Q: The ubiquitin-like modifier HUB1 has a single tryptophan, in a loop beside a tyrosine. What makes a 74-residue minibinder suit this target?

The target: MKALPPKRPIQYNLIEVEVNDRLGKKVRVKCSPSDTVGDFKKLVAAQIGTDPKKVILKKWYKEYKDHITLDDYEIHNGMNLELYYR

The starting binder: PSAADEALERLERESPDDFRMLLEVLREEGPEIVREALRRTISNSARMREIFAELLAVPEPELEAAAARGVRAQ

Co-folded model of the target and the binder:
């Protein structure tokens, strides 16, 4: 059994997360791993010109919940997420 | 090594995130849901669509067996 990891340090670098929609559009959104999914949805919505409340982010069947951070979901630099609309 | 083994190895190499999701969905929901996810998952990468198509061509029992072999080998 592996030892528990040390407490995670504060990340200083932005990451870039790719978001793809069903129409084939691809947007790359700069964000912080410490952002919540809700914060990230606001960044996405601003970039594509939509209401953040309409934005749903998934990977496969997993829907990402607003109050959890990108880092806690293990969303990394270069990761691709699927954009759906409510 | 089967076609299923090769396709899973390609997926793991190209997208560790998609590989983990496949294994998670397979364990939690079963192979039927994995296949539905492969058909519906948005990807604008031709390489990823090719890998997904290869995985969809694998019969469900072979996919489960290959995934189980990969997990145990780790």
């Amino acid at each position: 059994m592996k030892a528990l990891p040390p407490k995670r340090p504060i990340q200083y670098n932005l990451i870039e997360v790719e978001v793809n929609d069903r129409l084939g559009k691809k947007v790359r959104v700069k964000c912080s791993p410490s952002d919540t999914v809700g914060d990230f949805k606001k960044l996405v919505a601003a970039q594509i010109g939509t209401d953040p409340k309409k934005v749903i982010l998934k990977k496969w069947y997993k829907e990402y919940k607003d109050h959890i951070t990108l880092d806690d979901y293990e969303i990394h630099n270069g990761m691709n997420l699927e954009l759906y609309y409510r | 090594p089967s076609a299923a083994d090769e396709a899973l190895e390609r997926l793991e190499r190209e997208s560790p995130d998609d590989f983990r999701m496949l294994l998670e969905v397979l364990r939690e929901e079963g192979p039927e849901i994995v296949r539905e996810a492969l058909r519906r998952t948005i990807s604008n990468s031709a390489r990823m669509r090719e890998i997904f198509a290869e995985l969809l061509a694998v019969p469900e029992p072979e996919l489960e067996a290959a995934a189980a072999r990969g997990v145990r080998a780790q």

A: Each variant is compared with the incumbent, the best design so far, and changes are always to the binder. All structures and outcomes here are computed, with no affinity measured. The starting design has no reliable pose, so its contacts are unknown.

Q: Take glutamate 36 to glutamine and leucine 38 to asparagine in helix 3, with isoleucine 42 to methionine and asparagine 44 to serine in the following loop. Is binding worse or better?

A: Worse, by prediction. The variant also lacks a dependable pose, so no contacts explain it.

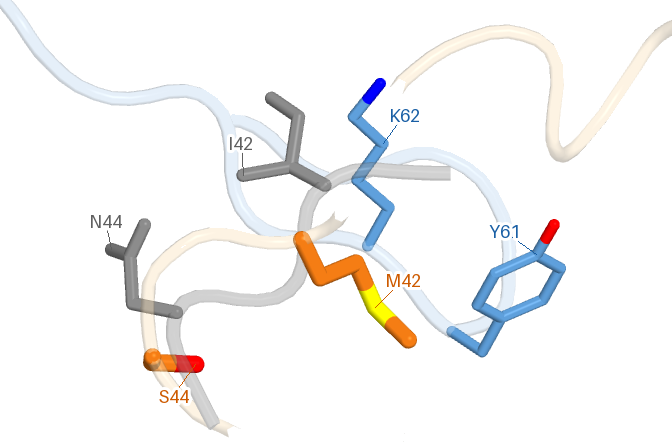
Isoleucine 42 to methionine and asparagine 44 to serine, overlaid near target Tyr61 and Lys62, with old side chains gray, new ones orange and target residues blue. Here and below, any dashes link polar atoms that lie close in one sampled model; the description keeps to bonds found in a majority of the models.

Q: Can aspartate 17 to glutamate in helix 2, isoleucine 33 to tryptophan and alanine 37 to glutamate in helix 3, and threonine 41 to serine in the loop be considered beneficial?

A: No, they are predicted to be detrimental. The binder's placement stays uncertain.

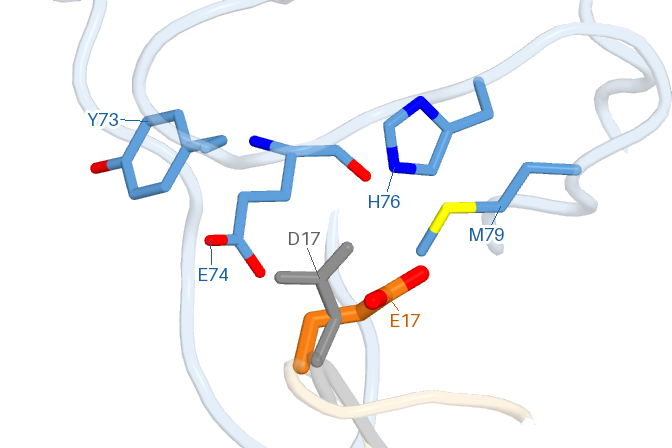
Aspartate 17 to glutamate, overlaid near target Tyr73, Glu74, His76 and Met79.

Q: With alanine 37 to valine and isoleucine 42 to arginine, does it bind less or more avidly?

A: Less avidly, as modelled. Added bulk and positive charge bring no settled interface.

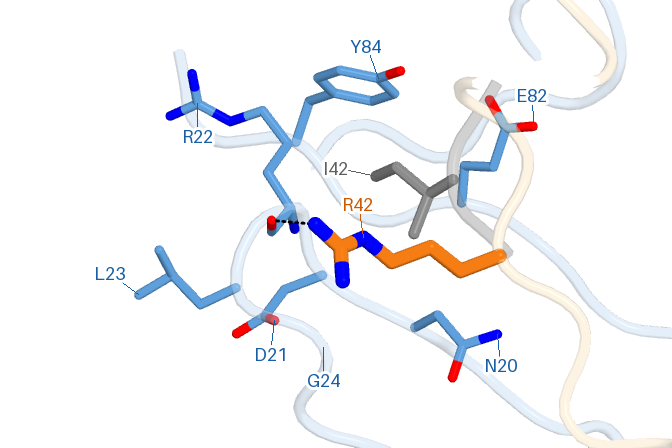
Isoleucine 42 to arginine, with target Asn20, Arg22, Glu82 and Tyr84.

Q: What happens with isoleucine 33 to glycine, alanine 37 to tyrosine, arginine 40 to lysine and isoleucine 42 to leucine?

A: Predicted binding decreases. Glycine can weaken a helix, but without a trustworthy pose that is conjecture.

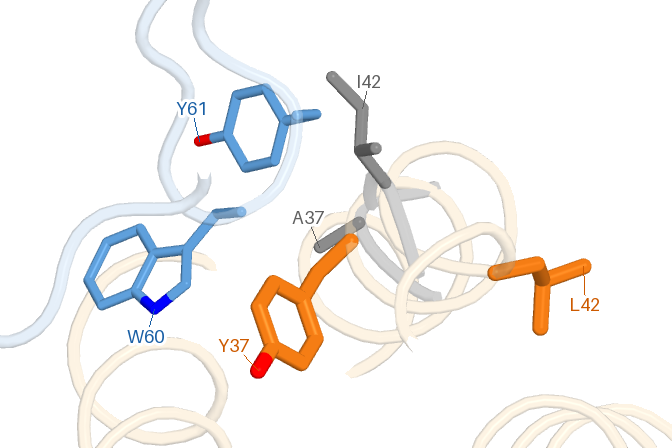
Isoleucine 42 to leucine and alanine 37 to tyrosine, overlaid near target Trp60 and Tyr61.

Q: In helix 2, are aspartate 18 to alanine and arginine 20 to asparagine worse or better?

A: Worse, the prediction says. Two charges go, and the docking remains unresolved.

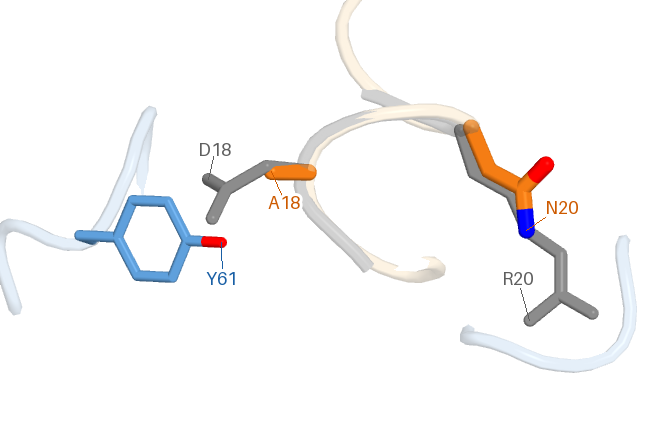
Aspartate 18 to alanine and arginine 20 to asparagine, overlaid near target Tyr61.

Q: Is there a benefit from aspartate 18 to tryptophan, leucine 22 to tryptophan, alanine 37 to tryptophan and asparagine 44 to leucine?

A: No, the computed effect is detrimental. The extra hydrophobic surface finds no definite place on the target.

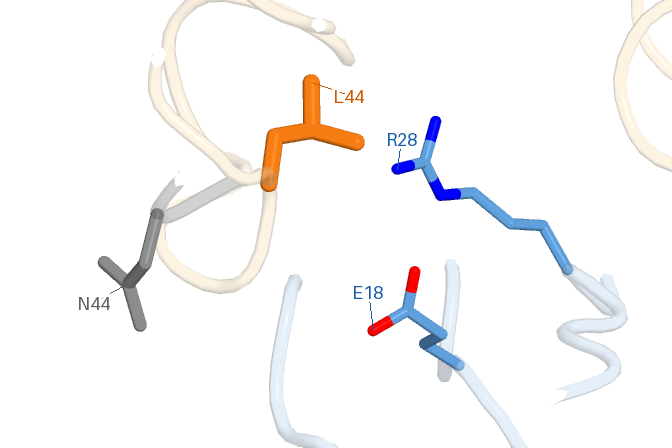
Asparagine 44 to leucine, overlaid near target Glu18 and Arg28.

Q: The starting design still stands. Do isoleucine 33 to lysine and arginine 40 to tyrosine, both in helix 3, make it bind less or more avidly?

A: Far more avidly, by prediction, and this becomes the incumbent. A pose emerges, with Lys33 resting against target Tyr61 and making a backbone hydrogen bond to it, while Tyr40 makes one to target Arg22. Two separate attachments may fix the orientation, though neither change can be credited alone.

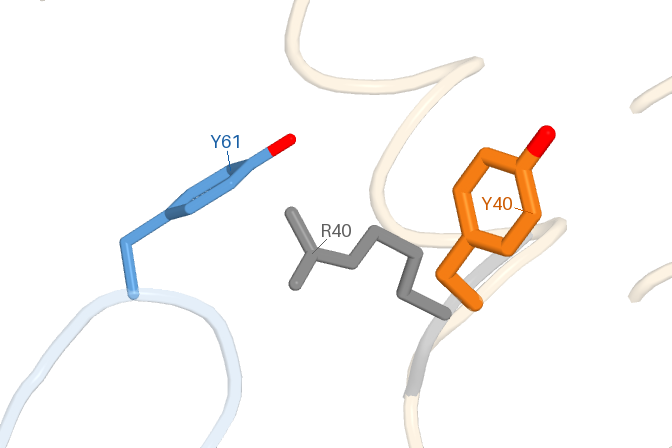
Arginine 40 to tyrosine, with target Tyr61.

Q: Next come valine 25 to leucine, tyrosine 40 to glutamate, threonine 41 to serine and serine 43 to proline. Val25, in helix 2, lies against target Trp60 and Tyr61. Tyr40 has its bond to Arg22, Thr41 touches target Trp60 and Glu82, and Ser43 has no lasting contact. What happens?

A: Predicted binding increases, and all four carry forward. Leu25 keeps both aromatic partners, and Glu40 makes a backbone hydrogen bond to target Tyr84. Ser41 only grazes the target's Trp60, Glu82 and Tyr84, and Pro43 its Asn20.

Binder Lys33 and Ala37 lose their hold on target Tyr61, but Met21 now packs against it and Glu24 hydrogen-bonds to it, while Asp18 meets target Trp60. Helix 2 seems to take over the aromatic loop, which may explain the gain.

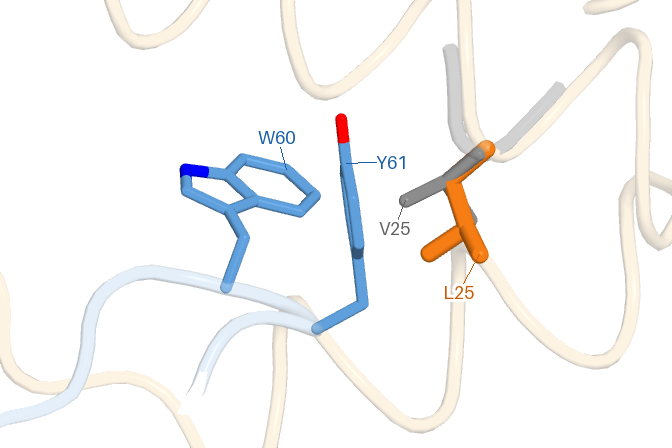
Valine 25 to leucine, with target Trp60 and Tyr61.

Q: Consider aspartate 18 to phenylalanine, serine 41 to aspartate, isoleucine 42 to glycine and asparagine 44 to arginine. Asp18 forms a salt bridge with target Lys59 and a hydrogen bond with Trp60, and Ser41 makes light contact. Ile42 lies against target Asp21, Arg22, Glu82 and Tyr84, with backbone bonds to Asn20 and Glu82. Asn44 hydrogen-bonds to target Glu18 and Lys26. Worse or better?

A: Far worse in the prediction, with no reliable pose left. Phenylalanine cannot form the salt bridge and glycine has no side chain to pack, so two anchors probably fail together.

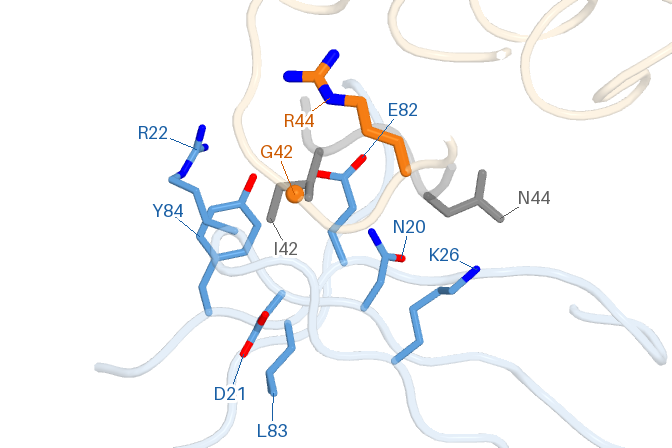
Isoleucine 42 to glycine and asparagine 44 to arginine, laid on the earlier pose near target Asn20, Arg22, Lys26 and Glu82.

Q: Are glutamate 28 to histidine and glutamate 36 to alanine beneficial? Neither helical residue touches the target consistently.

A: No, they are predicted to be inconsequential, and the incumbent stays. The replacements also stay off the interface. Binder Pro43 gains a backbone bond to target Asn20, while Met21 leaves target Lys62 and Asn44 leaves Asn20, perhaps an even trade.

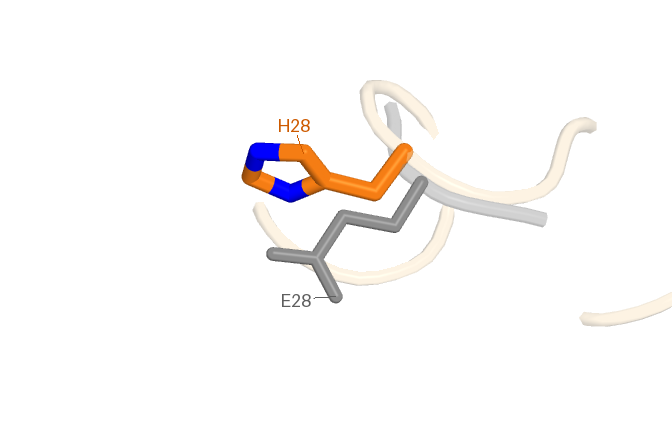
Glutamate 28 to histidine, with no target residue close enough to draw.

Q: What about aspartate 18 to methionine and alanine 37 to tryptophan? Asp18 engages target Lys59 and Trp60, and Ala37 sits against Trp60. Less or more avid?

A: Much less avid, as computed, and the pose dissolves. Methionine gives up the charge pairing, and a large ring may not fit where alanine meets Trp60. Either could be responsible.

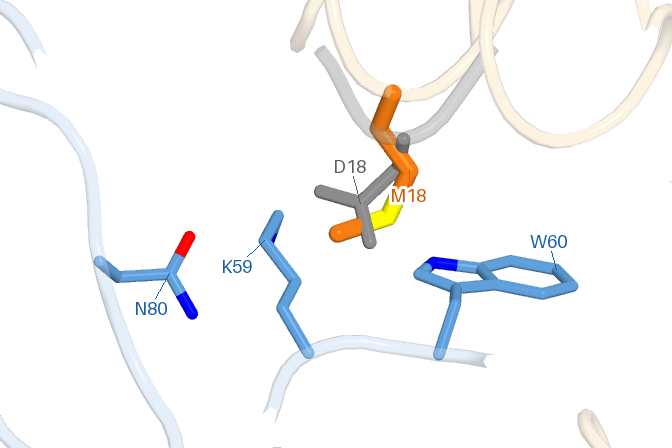
Aspartate 18 to methionine, laid on the earlier pose near target Lys59, Trp60 and Asn80.

Q: Suppose helix 2 takes aspartate 17 to glutamate, methionine 21 to isoleucine, glutamate 24 to glutamine and leucine 25 to alanine. Asp17 hydrogen-bonds to target His76 and touches Met79. Met21 spans target Lys59 through Lys62, Glu24 bonds to Tyr61, and Leu25 covers both aromatic rings. What happens?

A: Predicted binding drops sharply, and no firm pose remains. Branched isoleucine and small alanine probably cover the rings poorly, though the polar changes may contribute.

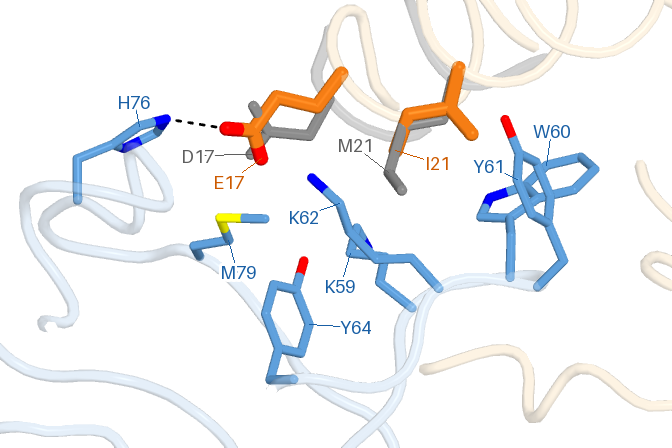
Methionine 21 to isoleucine and aspartate 17 to glutamate, with target Lys59, Trp60, Tyr61, His76 and Met79.

Q: Is binding worse or better with methionine 21 to leucine and glutamate 40 to glutamine? Met21 lies along that same target loop, and Glu40 has its backbone bond to target Tyr84.

A: Worse, by prediction. Both replacements keep those contacts, but binder Leu25 loses target Trp60, and Ile42 and Asn44 lose contacts with target Asn20. Leucine, less flexible than methionine, may seat the helix differently, although the lost charge at 40 could also matter.

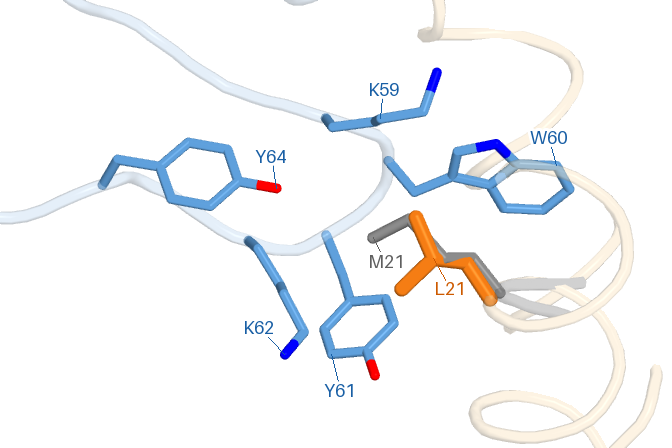
Methionine 21 to leucine, with target Lys59, Trp60, Tyr61 and Lys62.

Q: Can leucine 26 to phenylalanine with glutamate 28 to histidine be considered beneficial? Neither helix 2 position has a steady target contact.

A: Yes, a benefit is predicted, and this is the new incumbent. Neither new residue engages the target. Binder Pro43 gains its backbone bond to target Asn20, but that also appears in the neutral variant containing His28, so contacts do not explain the gain. Phe26 might improve the binder's internal packing.

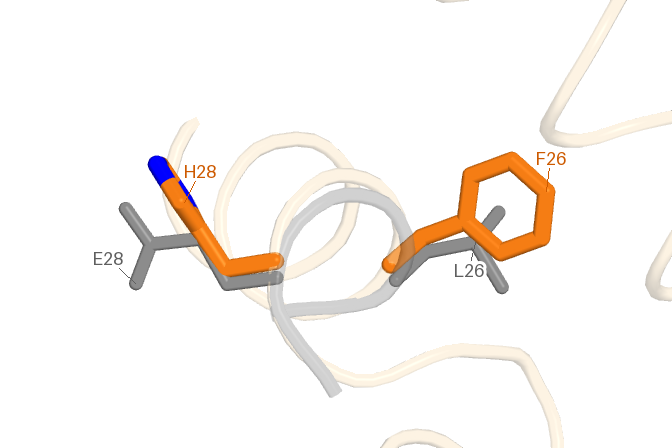
Leucine 26 to phenylalanine and glutamate 28 to histidine, with no target residue close enough to draw.

Q: Now take aspartate 17 to alanine, methionine 21 to tyrosine, glutamate 24 to aspartate and leucine 38 to glycine. The first three hold target His76 and the aromatic loop, and Leu38 presses on Trp60. Less or more avid?

A: Far less avid, as modelled, with no dependable pose. Alanine cannot keep the side-chain hydrogen bond, aspartate shortens the reach to Tyr61, tyrosine may crowd the loop and glycine removes packing. Their shares cannot be separated.

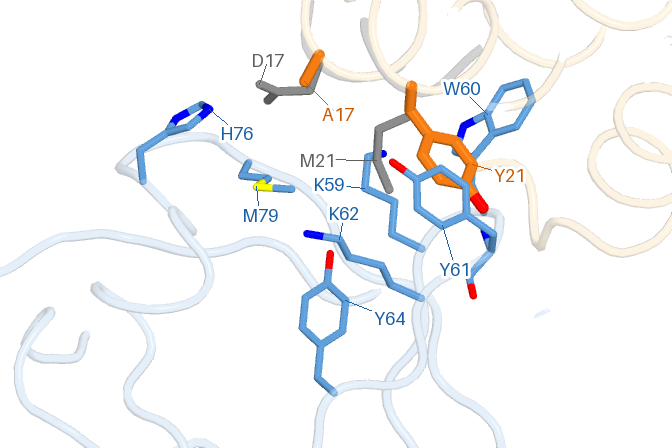
Methionine 21 to tyrosine and aspartate 17 to alanine, laid on the earlier pose near target Trp60, Tyr61, His76 and Met79.

Q: What happens with methionine 21 to aspartate and leucine 22 to lysine? Both old side chains touch target Trp60, and Met21 also reaches its neighbours.

A: Predicted binding falls steeply, and the placement becomes uncertain. Burying charges against an aromatic surface probably costs too much lost hydration.

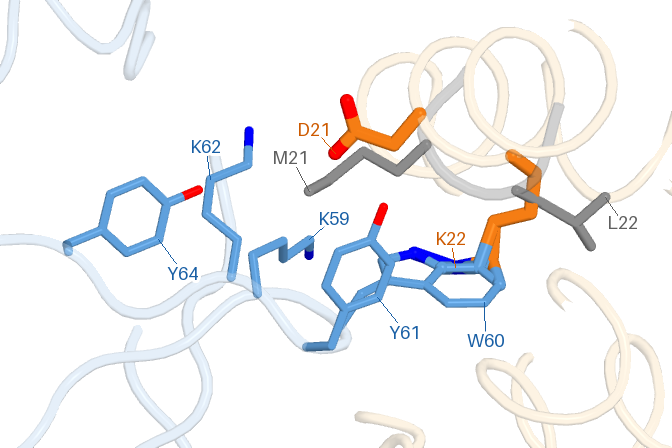
Methionine 21 to aspartate and leucine 22 to lysine, with target Lys59, Trp60, Tyr61 and Lys62.

Q: Are leucine 38 to isoleucine and isoleucine 42 to tryptophan worse or better? Leu38 meets target Trp60, and Ile42 nestles by target Arg22, Glu82 and Tyr84, with backbone bonds to Asn20 and Glu82.

A: Far worse, by prediction, although a pose survives. Ile38 still touches Trp60, and Trp42 packs in the same place but loses the backbone bond to Asn20. Binder Arg20 gains a salt bridge to target Glu74, and Ala37 and Glu40 reach target Tyr61. However, Met21 and Glu24 stop packing against Tyr61, and Leu25 leaves Trp60. The bulkier ring may tilt the binder, loosening helix 2.

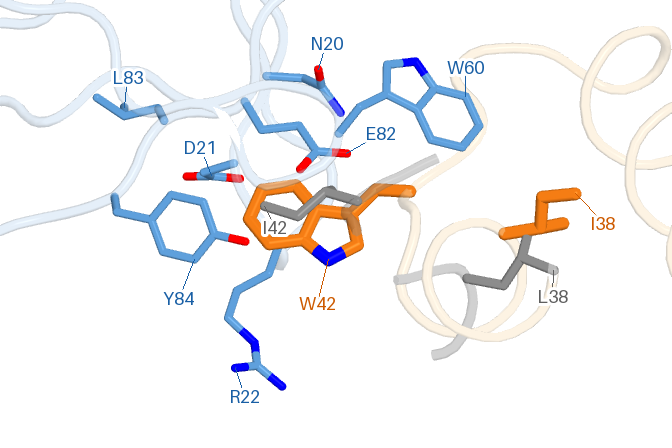
Isoleucine 42 to tryptophan and leucine 38 to isoleucine, with target Asn20, Arg22, Trp60, Glu82 and Tyr84.

Q: Which design is best overall?

A: The one carrying Leu25, Phe26, His28, Lys33, Glu40, Ser41 and Pro43. It has a confident modelled interface and is predicted to bind far better than the start.

Its sequence: PSAADEALERLERESPDDFRMLLELFRHEGPEKVREALRESIPNSARMREIFAELLAVPEPELEAAAARGVRAQ

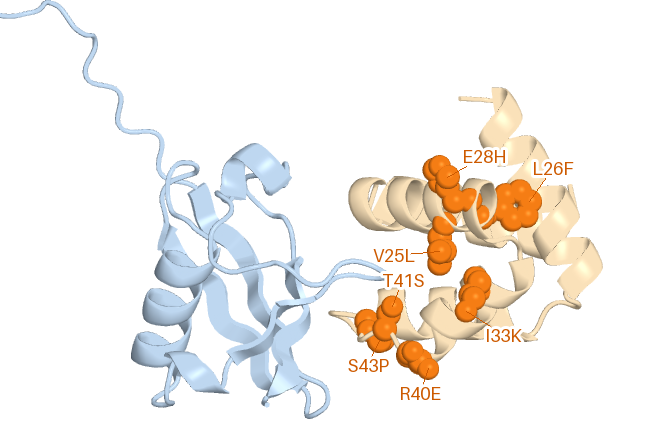
The final complex, with the target pale blue, the binder pale orange and side chains differing from the start as orange spheres.

Q: What does this target want from a binder?

A: The predictions favor a hydrophobic cradle for target Trp60, built from binder Met21, Leu22, Leu25, Ala37, Leu38 and Phe52, with flexible Met21 and Leu25 also covering Tyr61. Acidic side chains suit the rim, where binder Asp17 meets target His76, Asp18 meets Lys59 and Glu24 meets Tyr61.

At the second patch, they favor a medium-sized aliphatic residue at binder position 42 and backbone hydrogen bonds from Glu40, Ile42, Pro43 and Asn44 to the target's strands and Arg22. Asn44 adds a polar bond to target Glu18.

They disfavor charges at binder positions 21 and 22, losing the acid at 18, large rings at 21, 37 or 42, and glycine at 38 or 42. Every variant combines changes, so these preferences are inferences from groups.